Designing a nanobody against a Bacteroidota S23 ribosomal protein

The surface to be covered on this Bacteroidota S23 ribosomal protein consists of helices and adjoining loops from near both ends of the chain, with a mix of charged and hydrophobic side chains. The binder is a 118-residue nanobody. Every structure and binding outcome here comes from computation, and nothing has been measured.

Target sequence: MKRFEDLEVYQKAFEFSIKIYKITSSKIFDSNIKNQIQRAVLSIPLNIAEGFELQSNKQFVKFLYISKGSSGEVRSLLRICERLEYLESKNVQELIIESENISKQLSKFINYLKRSEIY

Starting nanobody: QVKLEESGGGLVQAGGSLRLSCAASGSTFEDISMGWFRQAPGKEREFVADISWEGHKQYYADSVKGRFTIYRDNYKNTVYLQMNSLKPEDTAVYYCNAIDFFSLTDYWGQGTQVTVSS

The two are predicted to dock like this:
């Protein structure tokens, strides 16, 4: 039986969410920015899981797009954190690369599912 | 870690048939979708056909539906593309592809030339 925990993109989004929480909780005191980036990053793995559990490729694709949009939101917030000097540029660049890799994997999954018959 | 070896390409007259084979070896063959892409000179690589590891779901590009059949022998870890009613526009290098469902890792063969003469 397939489980969403076995998906590499879920595992990467999960670990990325933990990393973002640890970094932003210790280094960002602007509660508005901290809350927004934490909400956005959690949305990535949670929507992968929710879409997977609906057992419909059509529905799964919809939720994967939400995850992909949230990945872009995280990237934007990371750029803002860099410019406000809440986070060091080297750390921001590493996090952006990680977010971009997750977004690329989400796009591959979406394209893979679209080749299947849509329900 | 999956290695793909294609065979069965060649030169054939329009209206003829060829069967391509792609043998997979490596770590695991469960939950791996396998298929074929092709690339004509000066064109982008395009999807041709795909089959699930169970062999129950097959997908075809519109340009080949009704003429090409993909099937799989999991005992031999080999996927086949039966190409019937070949046309000159089918001339291309055909690439075997495998996609792991869980990692979405793409594996590619080196390609086999198919040439259809008029």
């Amino acid at each position: 039986m397939k489980r969403f925990e076995d998906l590499e993109v879920y595992q990467k989004a999960f670990e990325f969410s933990i990393k973002i929480y640890k970094i932003t909780s210790s280094k960002i005191f602007d509660s508005n920015i901290k809350n927004q980036i934490q909400r956005a990053v959690l949305s990535i793995p949670l929507n992968i899981a929710e879409g997977f559990e609906l057992q419909s490729n059509k529905q799964f694709v919809k939720f994967l797009y939400i995850s992909k949009g949230s990945s872009g939101e995280v990237r934007s917030l990371l750029r803002i954190c860099e410019r406000l000097e809440y986070l060091e540029s080297k750390n921001v660049q590493e996090l952006i690369i990680e977010s971009e890799n997750i977004s690329k994997q989400l796009s591959k999954f979406i394209n893979y599912l679209k080749r299947s018959e849509i329900y | 870690q999956v290695k793909l070896e294609e065979s069965g390409g060649g030169l054939v007259q329009a209206g003829g048939s060829l069967r391509l084979s792609c043998a997979a070896s490596g770590s695991t063959f469960e939950d791996i979708s396998m298929g074929w892409f092709r690339q004509a000179p000066g064109k982008e690589r395009e999807f041709v056909a795909d089959i699930s590891w169970e062999g129950h779901k097959q997908y075809y590009a519109d340009s080949v539906k009704g003429r090409f059949t993909i099937y799989r022998d999991n005992y031999k870890n080999t996927v086949y593309l039966q190409m019937n009613s070949l046309k000159p526009e089918d001339t291309a290098v055909y690439y075997c592809n495998a996609i792991d469902f869980f990692s979405l890792t793409d594996y590619w063969g080196q390609g086999t030339q198919v040439t259809v003469s008029s």

Numbering runs sequentially along each chain rather than by an antibody scheme. Mutations are always in the binder, and each variant is compared with the parent sequence, the best design so far. The starting nanobody has no reliably predicted position on the target.

1. The Leu104Tyr variant, altered in CDR3, is built from the starting sequence and is predicted to be the weaker binder. Neither version docks convincingly, so contacts cannot explain the difference. Leu104 stays.

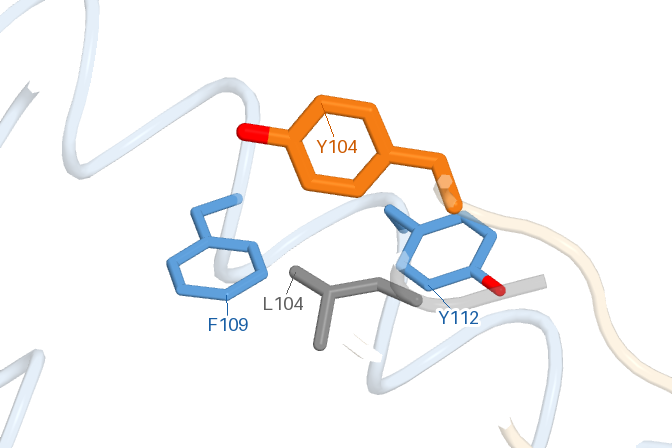
Leu104Tyr near target Phe109 and Tyr112, with the old binder laid onto the new pose; close-ups show the old side chain gray, the new one orange and target residues blue. Only one of the repeated predictions is pictured each time, with dashes for its possible hydrogen bonds; the text goes by what most predictions agree on, which may be fewer bonds.

2. With Ile99Met in CDR3, predicted binding improves. A credible complex appears, with Met99 resting against target Tyr112. A longer, unbranched side chain may reach that ring more easily than isoleucine does. This variant becomes the parent sequence.

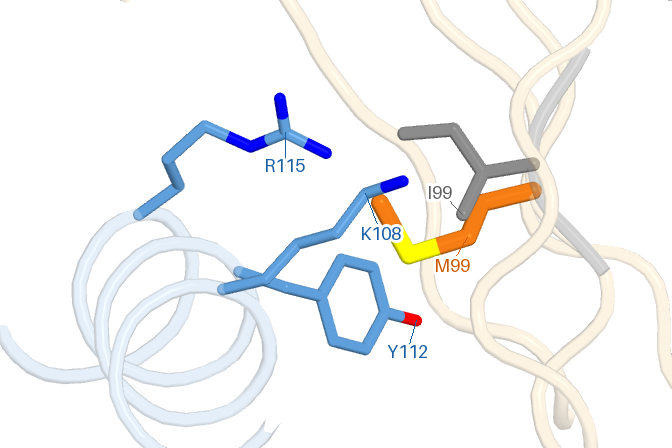
Ile99Met with target Lys108, Tyr112 and Arg115.

3. I'd call Glu54Ile, in CDR2, a predicted loser for binding. Glu54 has no consistent contact with the target, yet with isoleucine the docking becomes uncertain. The contacts offer no reason, and Glu54 is kept.

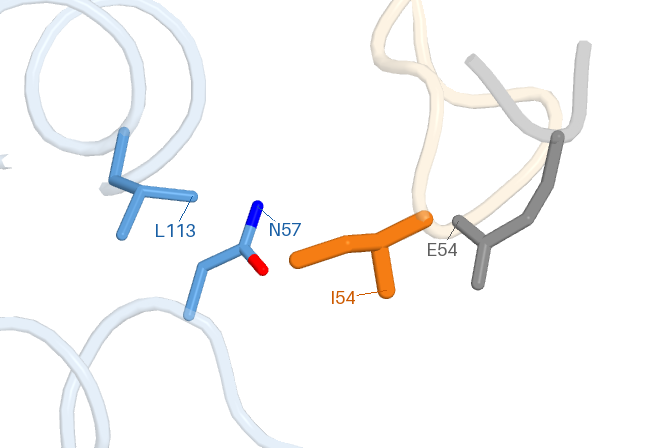
Glu54Ile with target Asn57 and Leu113, the variant laid onto the earlier design's pose.

4. The Asp31Trp+Tyr59Arg+Phe102Arg variant, which changes every CDR, is predicted to bind more strongly than the parent sequence. Position 31 trades a salt bridge to target Lys2 for packing against Lys2 and Asp6. Tyr59 lay along target Arg115, Ser116 and Glu117, whereas Arg59 hydrogen-bonds to the backbone of target Tyr112 and Leu113, despite the like charge of Arg115 nearby. Arg102 gives up the phenylalanine's packing but keeps its main-chain hydrogen bond to target Glu8. Binder Asp106 also gains a salt bridge to target Arg115. Credit cannot be divided, and all three mutations carry forward.

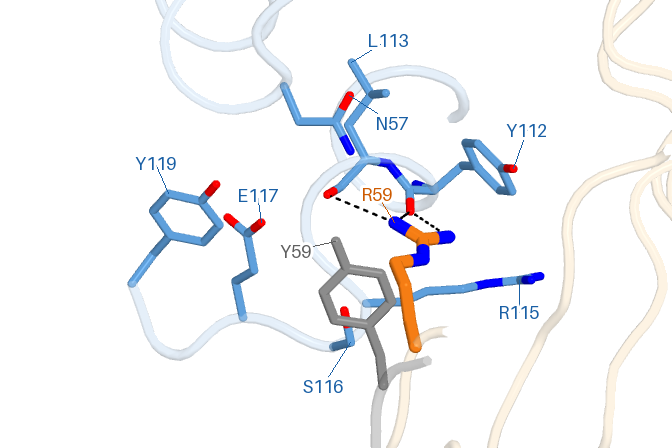
Tyr59Arg with target Tyr112, Leu113, Arg115, Ser116 and Glu117.

5. As for Met99Phe, predicted binding improves greatly. Methionine touched target Lys108 and Tyr112, while phenylalanine touches only the tyrosine. Binder Leu104 gains contact with target Val9, and binder Asp106 loses a salt bridge to Lys108. A rigid ring probably fits Tyr112 better and helps seat CDR3. Phe99 joins the parent sequence.

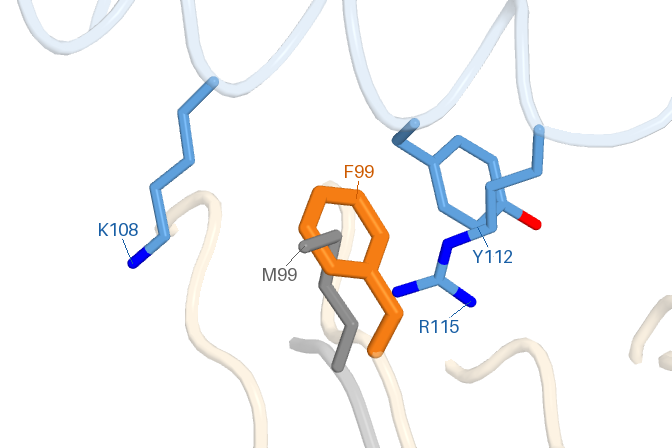
Met99Phe with target Lys108, Tyr112 and Arg115.

6. I'd call Phe99Tyr+Phe102's return, that is Phe99Tyr+Arg102Phe, a heavy loser for predicted binding. The parent sequence has Phe99 against target Tyr112 and the Arg102 backbone bonded to target Glu8, but the variant has no dependable placement. The added hydroxyl at 99 may be hard to accommodate, though either mutation could be responsible. Both are dropped.

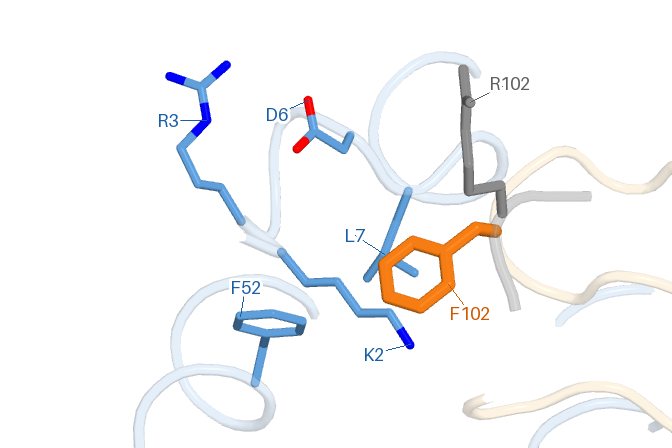
Arg102Phe with target Lys2, Arg3, Asp6, Leu7 and Phe52.

7. The Trp31Asp+Arg59Tyr variant is predicted to be much the weaker binder. It removes the indole lying against target Lys2, Asp6 and Leu7, along with the arginine that bonds to the target backbone, and no trustworthy complex remains. This pair alone cannot show which loss matters more. The parent sequence stands.

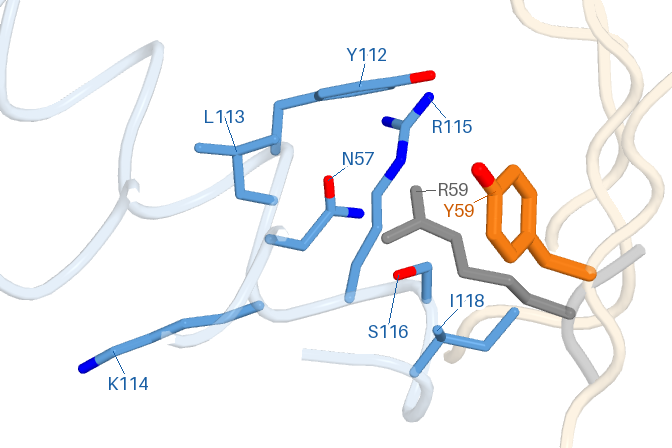
Arg59Tyr with target Tyr112, Leu113, Arg115 and Ser116.

8. With Ser52Arg in CDR2, predicted binding is essentially unaffected. Serine makes no lasting contact and arginine only grazes target Tyr112, so the position seems to have room for a long side chain without rewarding it. Ser52 stays.

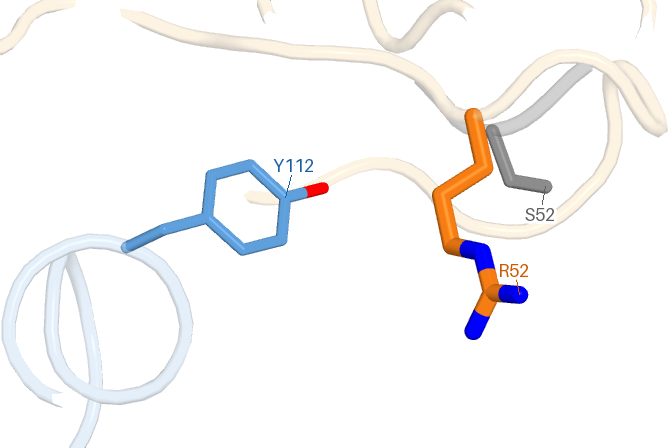
Ser52Arg with target Tyr112.

9. I'd call Asp50Arg+Phe101Met+Ser103Asn a large predicted loss for binding. In CDR2, Arg50 forfeits the aspartate's salt bridge to target Arg115, and framework residues Phe37 and Phe47 lose contact with that arginine too. In CDR3, Met101 keeps the phenylalanine's contact with target Tyr112 and adds Phe109, while Asn103 sits closer against target Glu8 than serine did. Charge reversal near Arg115 is a plausible cause, but it is not isolated. None is kept.

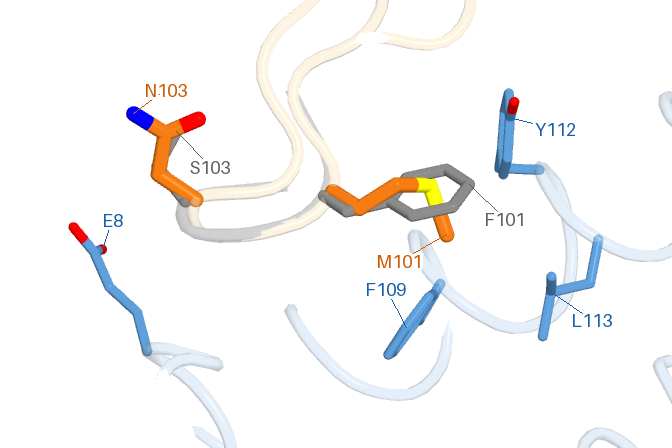
Phe101Met+Ser103Asn with target Glu8, Phe109, Tyr112 and Leu113.

10. The Asp50Glu+Leu104His+Asp106Glu variant is expected to bind more weakly than the parent sequence. The binder shifts, and Glu50 leaves target Arg115 for Ser116, Glu117 and Ile118. His104 keeps the leucine's contacts, adding target Leu7 and a hydrogen bond to the Val9 backbone, and Glu106 preserves the salt bridge to Arg115. Binder Glu30 and Ser33 lose their contacts with target Lys2 and Tyr112, respectively. The new interactions apparently do not repay the displacement, and the variant is set aside.

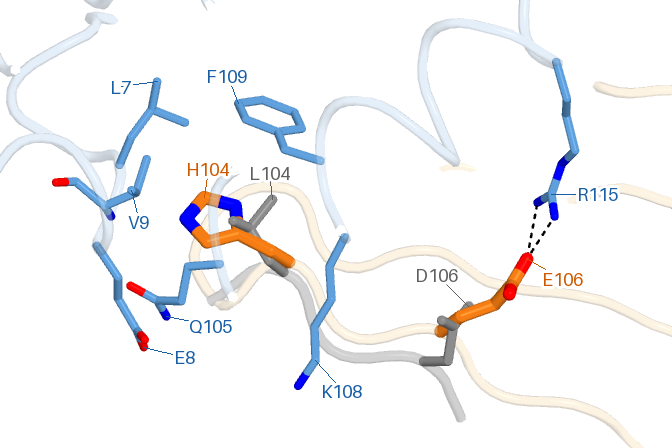
Leu104His+Asp106Glu with target Leu7, Val9, Gln105, Phe109 and Arg115.

11. With Glu30Ile+Arg59Tyr, predicted binding is about unchanged. In CDR1, Ile30 keeps the backbone hydrogen bond to target Lys2 and adds packing there. Tyr59 exchanges the arginine's bonds to target Tyr112 and Leu113 for contacts along Arg115 to Glu117, including hydrogen bonds. Binder Trp31 now reaches target Phe52 and Ile118. Since tyrosine is tolerated here, the collapse in variant 7 probably owes more to losing Trp31. The parent sequence is retained.

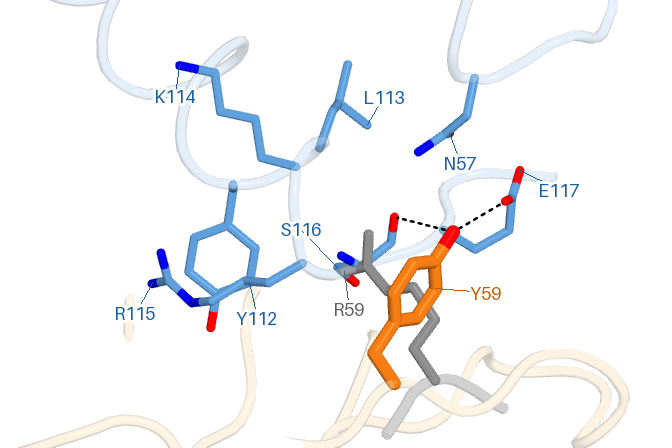
Arg59Tyr with target Leu113, Arg115, Ser116 and Glu117.

12. I'd call Asn97Tyr, at the base of CDR3, a loser for predicted binding. Tyrosine hydrogen-bonds to target Arg115, as asparagine did, and also leans on it, but binder Asp106 loses its salt bridge to that arginine. The bulky ring may crowd the site. Asn97 stays.

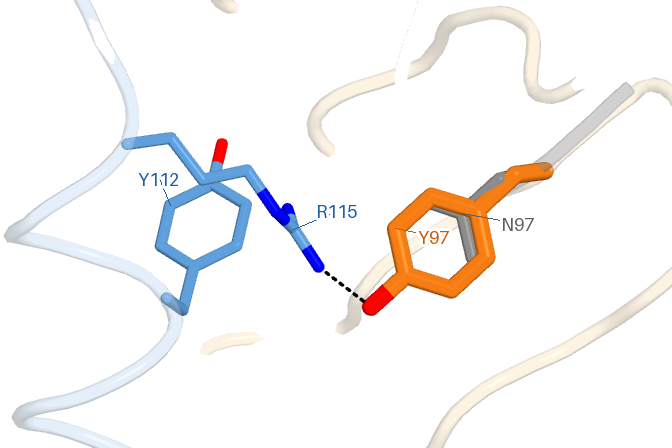
Asn97Tyr with target Tyr112 and Arg115.

13. The Arg59Ile variant is predicted to be weaker toward the target. Isoleucine touches target Arg115 and Ser116 and removes the like-charge pairing, but gives up the arginine's hydrogen bonds. Arginine and tyrosine both make such bonds here, which suggests that this position needs a long side chain with a polar tip. The mutation is dropped.

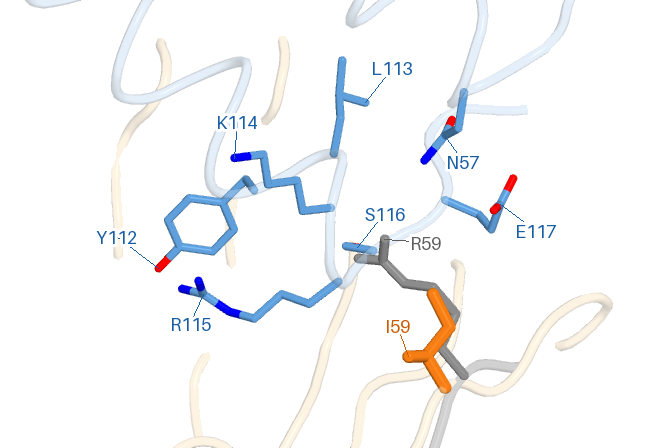
Arg59Ile with target Tyr112, Leu113, Arg115 and Ser116.

14. With Trp31Arg+Arg102Lys+Ser103Asn, predicted binding suffers badly. Positions 102 and 103 keep their contacts, but Arg31 merely brushes target Asp6, where tryptophan covered Lys2, Asp6 and Leu7. Binder Glu30 loses its bond to target Lys2, and binder Asp50 its salt bridge to target Arg115. Suspicion again falls on the missing indole, although it is not tested alone. The parent sequence stands.

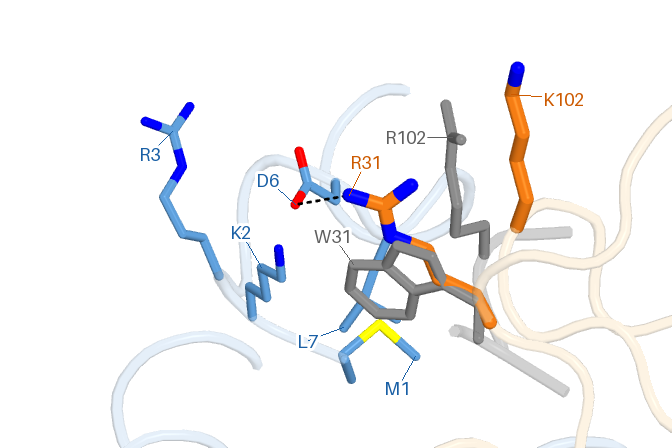
Trp31Arg+Arg102Lys with target Lys2, Arg3, Asp6 and Leu7.

15. I'd call Phe99Ile a major predicted loss for binding. Isoleucine still meets target Tyr112, but binder Leu104 slips from target Val9 and Gln105 toward Lys108. As in variant 5, position 99 appears to govern how the rest of CDR3 sits. Phe99 stays.

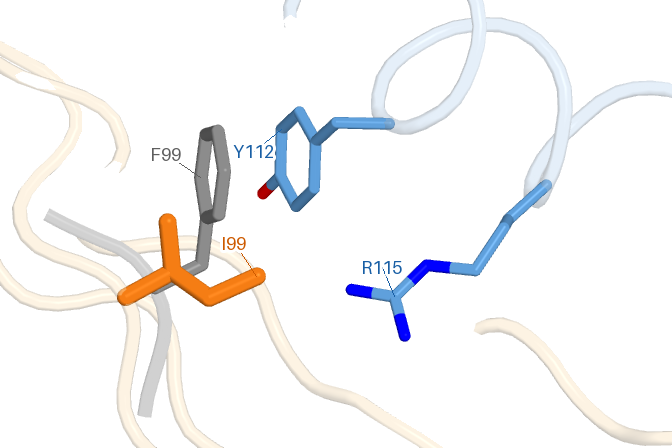
Phe99Ile with target Tyr112 and Arg115.

16. The Leu104Tyr variant, now built from the current parent sequence, is predicted to bind far more weakly. Tyrosine keeps the leucine's contacts with target Val9, Gln105 and Phe109 and adds Lys108, while binder Glu30 loses its backbone bond to target Lys2. These changes hardly explain so large a drop, though the ring may be too big for the site. Leu104 stays.

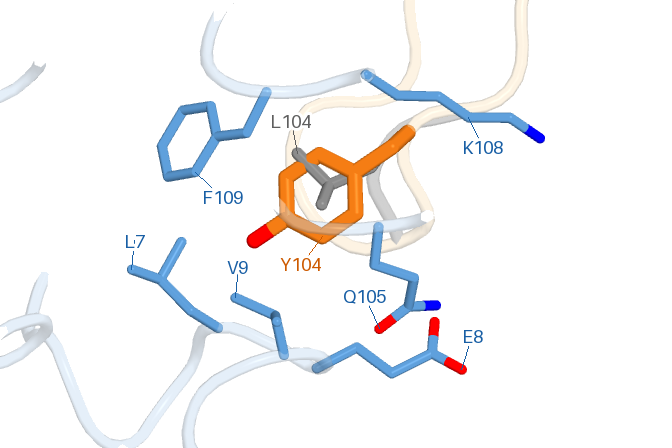
Leu104Tyr with target Val9, Gln105, Lys108 and Phe109.

17. With Arg59Tyr+Asn97Ile, predicted binding improves. Tyr59 replaces the arginine's backbone bonds with packing along target Arg115 to Glu117 and a hydrogen bond to Glu117. Ile97 gives up the asparagine's bond to Arg115 and only skims target Tyr112. Binder Trp31 extends to target Phe52 and Ile118, and binder Ser33 moves from target Tyr112 to Ser116. Similar changes brought no net gain in variant 11, so Ile97 may contribute, but it is never tested alone. Both mutations are kept.

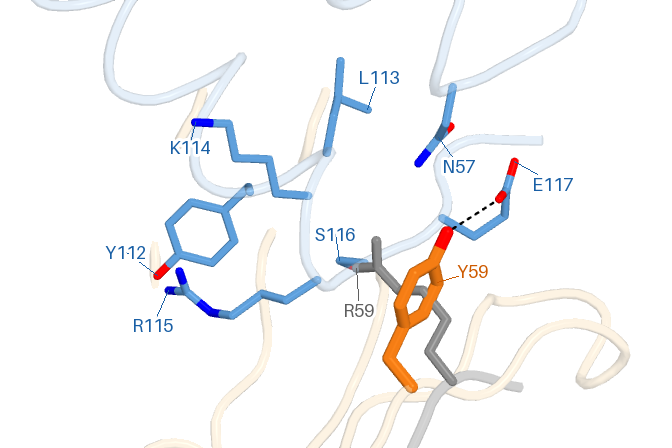
Arg59Tyr with target Tyr112, Arg115, Ser116 and Glu117.

Variant 17 is the best design overall, with a confidently modelled interface and far better predicted binding than the start. Its net changes are Asp31Trp+Asn97Ile+Ile99Phe+Phe102Arg.

Final nanobody: QVKLEESGGGLVQAGGSLRLSCAASGSTFEWISMGWFRQAPGKEREFVADISWEGHKQYYADSVKGRFTIYRDNYKNTVYLQMNSLKPEDTAVYYCIAFDFRSLTDYWGQGTQVTVSS

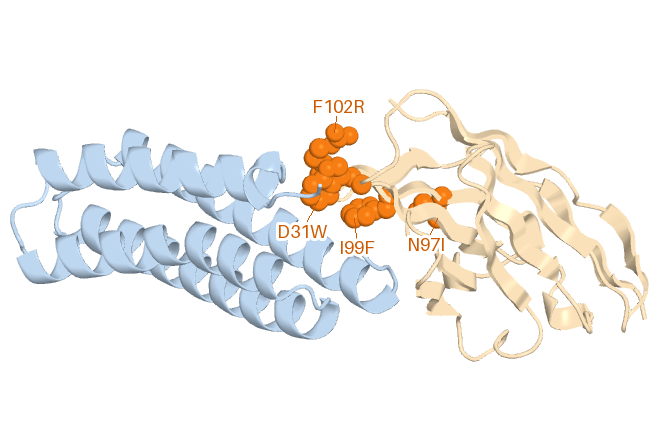
The final complex, with the target pale blue, the binder pale orange and side chains that differ from the start as orange spheres.

What does this target want from a binder? The predictions favor a hydrophobic CDR3 on its helical face: phenylalanine at 99 against target Tyr112, Phe101 spanning target Phe109 to Ile118, and a compact leucine at 104 against target Val9, Gln105 and Phe109. They also favor a broad aromatic at 31, where tryptophan covers target Lys2, Asp6, Leu7, Phe52 and Ile118.

Polar contacts surround this core. Position 59 suits a long hydrogen-bonding side chain, with tyrosine reaching target Glu117 in the best design. Binder Asp50 bonds to target Ser116, binder Asp106 pairs with target Lys108, and position 102 holds target Glu8 through its backbone.

The predictions argue against isoleucine at 54, 59 or 99 and tyrosine at 97 or 104. Less certainly, since these were tested only in combination, they also disfavor a charged residue at 31 and a positive charge at 50.